Substitutions in an antibody Fv designed against a polyketide cyclase

The target is a polyketide cyclase from Mycobacteriaceae.

Target sequence: MPQVTISKDVPANPHTLWGVLSNFADVGWIPVAGQVDVHGEGVGMRRAIHGNGATPVVETLTSIDHTRMQLGYSISDNPLPVSRFEALVTVGGSDTGGSTLTWLVDYDPSGSTEADAAAARDAIEAVYEMMAGWLADAASAKGSP

Starting Fv, numbered sequentially along each chain: VH: QVQLQESGPGLVKPSETLSLTCTVSGFSISGDYSHWVRQAPGKGLEWLGVIYYRGRTNYNTPFTSRLTISVDTSKNQFSLKLSSVTAADTAVYYCARDRRGDLDHWGQGTLVTVSS VL: EIVLTQSPDFQSVTPKEKVTITCRASQSDVFFFHWYQQKPDQSPKLLIKHANQLASGIPSRFSGSGSGTDFTLTINSLEAEDAATYYCQQFNFTSVTFGQGTKLEIK

The two are predicted to dock like this:
Amino acid sequence: MPQVTISKDVPANPHTLWGVLSNFADVGWIPVAGQVDVHGEGVGMRRAIHGNGATPVVETLTSIDHTRMQLGYSISDNPLPVSRFEALVTVGGSDTGGSTLTWLVDYDPSGSTEADAAAARDAIEAVYEMMAGWLADAASAKGSP
Amino acid sequence: QVQLQESGPGLVKPSETLSLTCTVSGFSISGDYSHWVRQAPGKGLEWLGVIYYRGRTNYNTPFTSRLTISVDTSKNQFSLKLSSVTAADTAVYYCARDRRGDLDHWGQGTLVTVSS
Amino acid sequence: EIVLTQSPDFQSVTPKEKVTITCRASQSDVFFFHWYQQKPDQSPKLLIKHANQLASGIPSRFSGSGSGTDFTLTINSLEAEDAATYYCQQFNFTSVTFGQGTKLEIK
Repeated sequence: MPQVTISKDVPANPHTLWGVLSNFADVGWIPVAGQVDVHGEGVGMRRAIHGNGATPVVETLTSIDHTRMQLGYSISDNPLPVSRFEALVTVGGSDTGGSTLTWLVDYDPSGSTEADAAAARDAIEAVYEMMAGWLADAASAKGSP
Repeated sequence: QVQLQESGPGLVKPSETLSLTCTVSGFSISGDYSHWVRQAPGKGLEWLGVIYYRGRTNYNTPFTSRLTISVDTSKNQFSLKLSSVTAADTAVYYCARDRRGDLDHWGQGTLVTVSS
Repeated sequence: EIVLTQSPDFQSVTPKEKVTITCRASQSDVFFFHWYQQKPDQSPKLLIKHANQLASGIPSRFSGSGSGTDFTLTINSLEAEDAATYYCQQFNFTSVTFGQGTKLEIK
């Protein structure tokens, strides 16, 4: 039952960053020209994110806690080499007055070999490093409250 | 304004290590992602690899045993080392910035010739 | 690995013509798709990002379309300065690959 943790310091106010992240219907922070289809509200809602490929990435909100600034989601039709993908993302304050953005990812690789497991972990880490940067940019554009 | 500039020796002997540095201005290297791409004379573009914010690298498969990309955030620079070079590694080497999933700024390129 | 195959490899073109370049991906797991322009002895320049968005400073005669495995770059009313080699590029979170290039020359 593989898990990976991705953590990044973000030079943005924690509440501003949480505002970007917790608006699950708004994926403007993702630099893709495709469209998003949103179904439902609150826990259980889905966002279908259309990149340039044939199949949208569908994310389902599984939990949200505004006090802890934490949300969980699962991904179906994942472009990464995984058969199961669940994430819990948390925004915290950092020592420098910015934020710490932390993902705990619980997943299964698509293949059964050690090479398949390494490929899945590497892909997750690469994507989530990029996403953390995109979220940081979006939070900076909104400015501090 | 964002600028990237490649530097390093233009001539490398076979079997030795090709070493290049990209010097960056106008943005912090620790805030963006940094790629190396090469182009053999008369040929197309070939992606070599990327270094991410915290130093994680991802290399094009044919190069995984020979390629090292590294970063020096205090100098706002990132580097490429390609070991065991042959004439097939003769190319113009480019560094490029990736902020939003695209390579929006490129260096001028530097020709590296592998010859005895 | 996703292979990108461009068509044509080379085309001699007349100013003011409409030019169409295609790029086909060998697999549908493309996530980001872009076009680059490279003039002789110059660095590549981002032309179209995310399949259909013009990059900063790119003239509106350029456009892009497509999704999945089939992508198209269009130059409406070619200009002499558009003589260049054009590359498609994909990123699927595992690797970056480029097409082999399409060279346009002015006739």

Every structure and outcome here comes from computational prediction and evaluation of the interface, not from measurement.

Q: What does H to K at light-chain position 50, in CDR-L2, do?

A: The modelled interface deteriorates sharply. The histidine rests against target P31 and V32 and hydrogen-bonds to the P31 backbone, while its own backbone bonds to target N52. The lysine mutant cannot be placed reliably on the target. A flexible, charged chain may be a poor replacement for a ring beside these nonpolar residues.

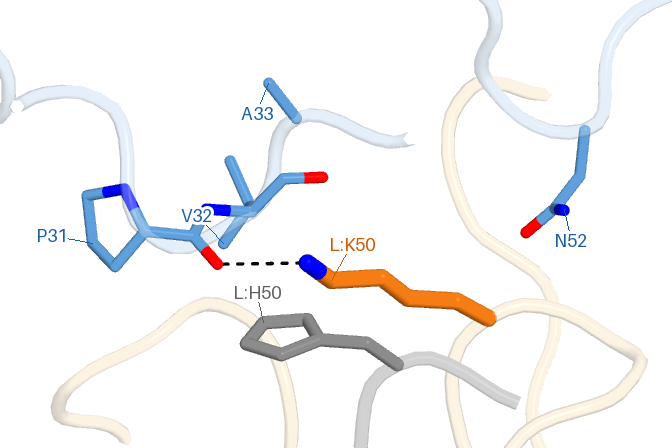
H to K at light-chain position 50, with the old side chain gray, the new one orange, and target P31, V32, A33 and N52 blue. In every panel, a dashed line is a polar contact in that particular model; only those that persist from model to model count as bonds in the text.

Q: How does R to D at heavy-chain position 56, in CDR-H2, fare?

A: This mutant is a far poorer predicted binder than the starting design. The arginine lies along a target helix, touching D122, E125 and A126 and forming a salt bridge with E125. Aspartate yields no dependable binding geometry, plausibly because it brings a negative charge to an already acidic surface.

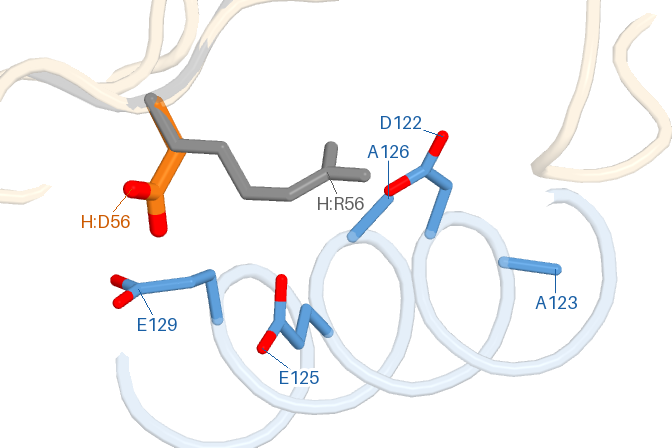
R to D at heavy-chain position 56, overlaid on the earlier pose beside target D122, E125 and A126.

Q: What about Y to W at heavy-chain position 53, also in CDR-H2?

A: It underperforms the starting design in silico. Tyrosine sits against K8 on a target strand, whereas tryptophan only grazes it. The larger ring apparently fits this spot less well.

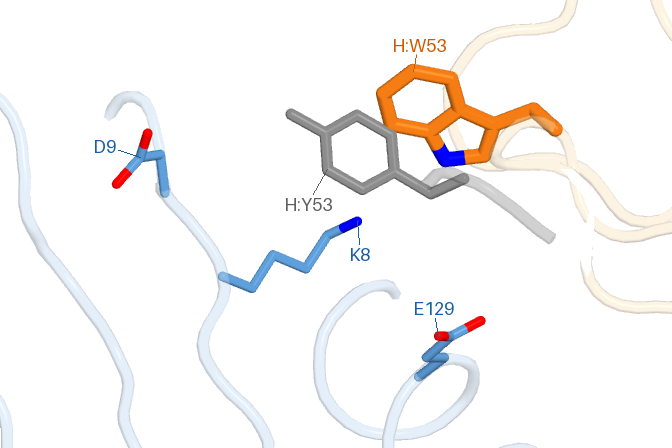
Y to W at heavy-chain position 53, with target K8, D9 and E129.

Q: What follows from F to Y at light-chain position 33, in CDR-L1?

A: The predicted effect is strongly negative. Phenylalanine contacts target loop residue N52 and hydrogen-bonds to it through its backbone. Tyrosine adds just a hydroxyl, yet the Fv's placement becomes uncertain. There may be no room for that polar group, though the contacts cannot establish this.

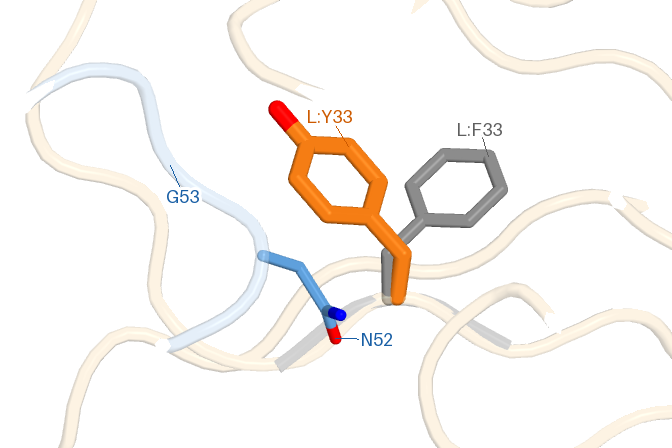
F to Y at light-chain position 33, overlaid on the earlier pose beside target N52 and G53.

Q: And F to L at neighbouring light-chain position 32?

A: The modelled interface improves greatly, making this the best design so far. Phenylalanine touched target V32 and W134, while leucine touches V32 and M130. Elsewhere, heavy-chain R100 gains hydrogen bonds with target G133 and W134, heavy-chain Y33 stops packing against target M130, and heavy-chain R56 lets go of target D122. These scattered changes suggest that a smaller hydrophobic side chain lets the whole Fv settle differently.

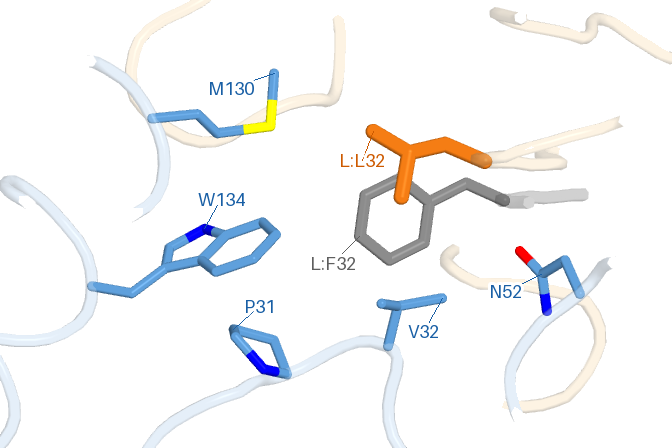
F to L at light-chain position 32, with target V32, M130 and W134.

Q: With that leucine kept, what does F to Y at light-chain position 93, in CDR-L3, do?

A: It is predicted to be harmless but no real help, and is not adopted. Phenylalanine covers a nonpolar target patch made of P79, L80, A123 and V127. Tyrosine reaches all but A123, so either ring seems to serve.

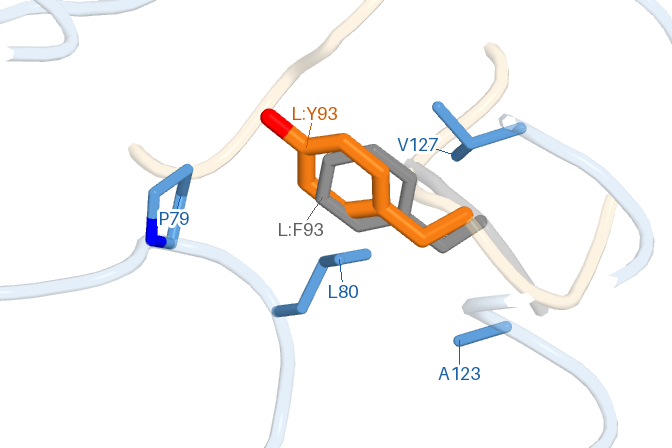
F to Y at light-chain position 93, with target P79, L80, A123 and V127.

Q: How does F to R at light-chain position 31, in CDR-L1, turn out?

A: The mutant underperforms badly in silico. In the best design so far, this phenylalanine nestles against target V127 and W134. With arginine, no trustworthy model of the complex emerges. Placing a charge against that hydrophobic surface is probably costly.

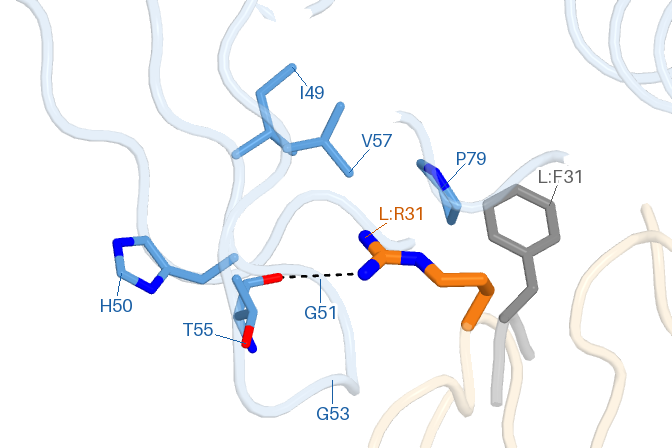
F to R at light-chain position 31, with target I49, G51, V57 and P79.

Q: What if the substitution is F to T at light-chain position 31?

A: The predicted effect is again strongly negative, and the Fv's position is again unresolved. Threonine is uncharged, so charge alone cannot explain both results. More likely, target V127 and W134 need a broad hydrophobic partner, which neither replacement supplies. Phenylalanine stays.

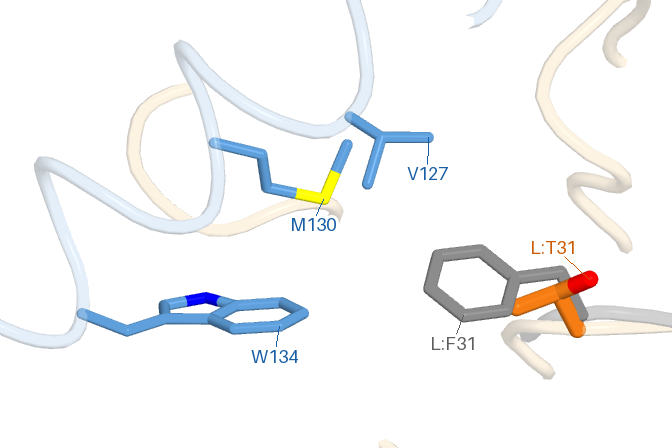
F to T at light-chain position 31, with target V127, M130 and W134.

Q: What comes of pairing R to T at heavy-chain position 100, in CDR-H3, with F to W at light-chain position 93?

A: The pair makes a poorer predicted binder and is dropped. Threonine retains the arginine's contacts with target W134 but loses its salt bridge to D137 and its hydrogen bond to the G133 backbone. Tryptophan covers the same patch as phenylalanine, and light-chain L32 gains contact with target W134. The lost polar interactions are a plausible cause, but neither substitution is tested alone.

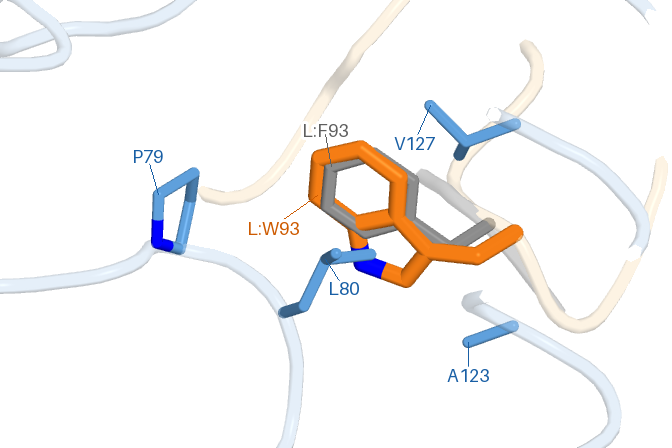
F to W at light-chain position 93, with target P79, L80, A123 and V127.

Q: What about Y to W at heavy-chain position 33, in CDR-H1, together with F to Y at light-chain position 93?

A: This mutant outperforms the best design so far in silico, and both substitutions carry forward. Heavy-chain Y33 touched target A126 and E129 and hydrogen-bonded to the A126 backbone. Tryptophan spans A126 and M130 and hydrogen-bonds to E129. Light-chain Y93 again gives up target A123, while heavy-chain Y53 picks up target E129 and light-chain L32 picks up target W134. Since the light-chain substitution was neutral alone, tryptophan probably drives the gain, perhaps by reaching M130.

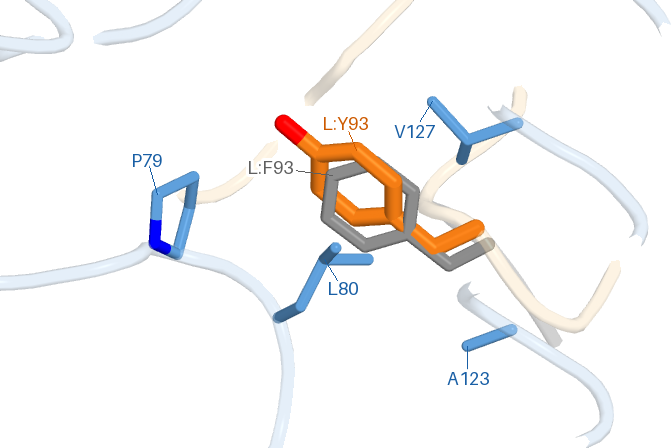
F to Y at light-chain position 93 in the double mutant, with target P79, L80, A123 and V127.

Q: What does Y to R at heavy-chain position 52, in CDR-H2, do?

A: It is predicted to be helpful, and joins the best design so far. Tyrosine simply leaned on target A126. Arginine keeps that contact and adds salt bridges to target D122 and E129, so charge complementarity is the likely explanation. Heavy-chain N58 and light-chain T94 also engage target D122, and light-chain Y93 now reaches target A123.

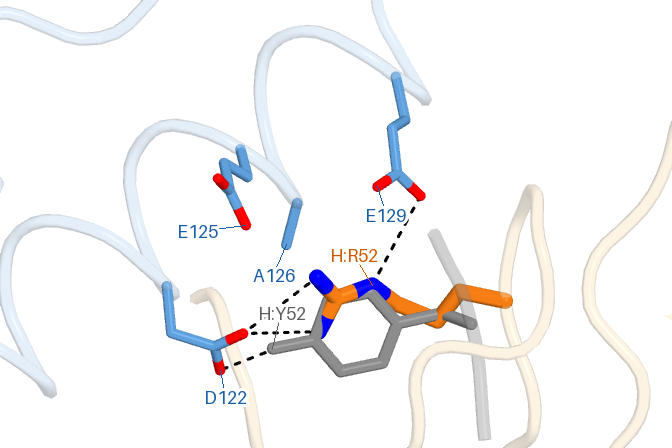
Y to R at heavy-chain position 52, with target D122, E125, A126 and E129.

Q: How do Y to T at heavy-chain position 53 and F to Y at light-chain position 91, in CDR-L3, fare together?

A: The predicted effect is about neutral, and neither is kept. Threonine trades packing against target K8 and E129 for a hydrogen bond to E129, while either light-chain ring contacts target M130. Among other shifts, light-chain F31 gains target M130 and heavy-chain R52 loses its bridge to target E129. Gains and losses may cancel.

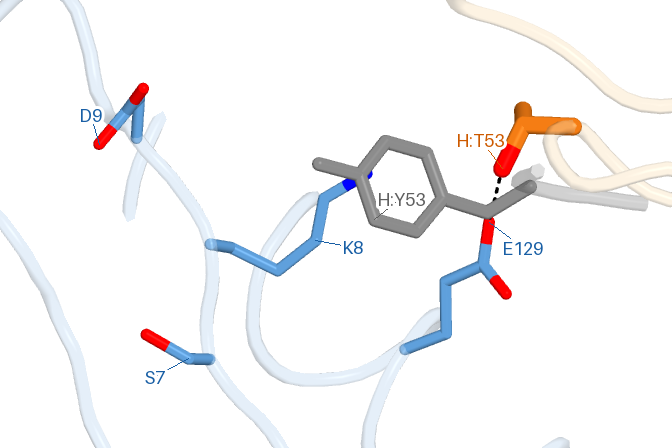
Y to T at heavy-chain position 53, with target S7, K8, D9 and E129.

Q: What happens with G to L at heavy-chain position 101, in CDR-H3?

A: The modelled interface deteriorates severely, so glycine stays. Glycine only brushes target M130 and W134, and leucine presses against both. Some contacts appear elsewhere too, but heavy-chain W33 loses its hydrogen bond to target E129, and heavy-chain R100 loses its hold on target W134. The added bulk may displace its neighbours, or the loop may need glycine's backbone freedom.

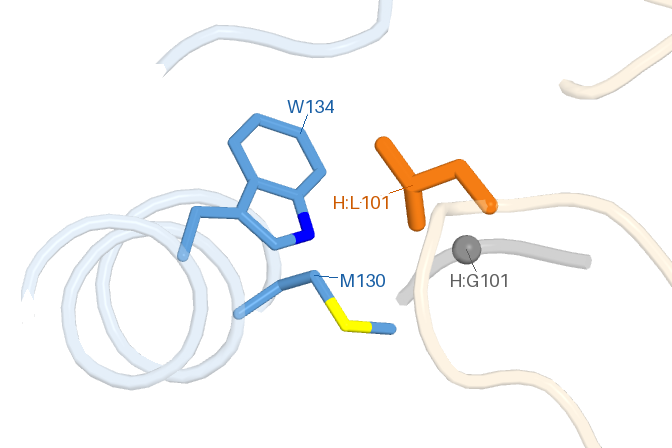
G to L at heavy-chain position 101, with target M130 and W134.

Q: How does W to F at heavy-chain position 33 compare?

A: The mutant performs about equally in silico, and tryptophan is retained. Phenylalanine still meets target A126, E129 and M130 but cannot make the hydrogen bond to E129, and light-chain L32 loses contact with target W134. Packing across this helix therefore seems to matter more than the hydrogen bond.

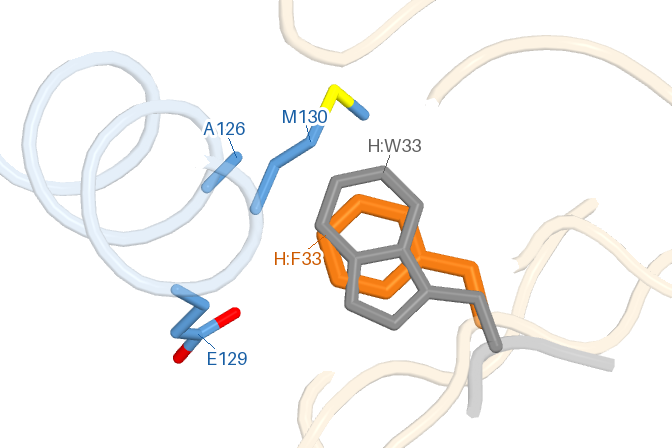
W to F at heavy-chain position 33, with target A126, E129 and M130.

The best design overall is a far better predicted binder than the start, and its interface is modelled with confidence. It carries Y to W at heavy-chain position 33, Y to R at heavy-chain position 52, F to L at light-chain position 32 and F to Y at light-chain position 93.

Final Fv: VH: QVQLQESGPGLVKPSETLSLTCTVSGFSISGDWSHWVRQAPGKGLEWLGVIRYRGRTNYNTPFTSRLTISVDTSKNQFSLKLSSVTAADTAVYYCARDRRGDLDHWGQGTLVTVSS VL: EIVLTQSPDFQSVTPKEKVTITCRASQSDVFLFHWYQQKPDQSPKLLIKHANQLASGIPSRFSGSGSGTDFTLTINSLEAEDAATYYCQQFNYTSVTFGQGTKLEIK

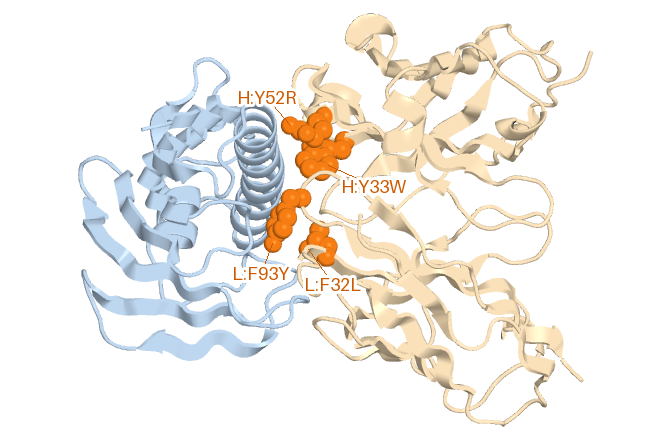
The final complex, with the target pale blue, the Fv pale orange and the substituted side chains as orange spheres.

For this target, the predictions favor a closely fitted hydrophobic centre. That means leucine rather than phenylalanine at light-chain position 32, against target V32, M130 and W134, and phenylalanine at light-chain position 31, against target V127 and W134. Heavy-chain position 33 suits tryptophan or phenylalanine reaching target M130, and light-chain position 93 accepts phenylalanine or tyrosine beside target P79 and L80.

Around that centre, they favor positive charge facing the target's acidic D122, E125, E129 and D137, supplied by arginines at heavy-chain positions 52, 56, 99 and 100. They also favor keeping light-chain F33 and H50 against the target loops that carry N52 and P31.

The predictions argue against an acid at heavy-chain position 56, tryptophan at heavy-chain position 53 and bulk at heavy-chain position 101, even though that bulk adds contacts. On the light chain, they disfavor polar or charged residues at position 31, tyrosine at position 33 and lysine at position 50.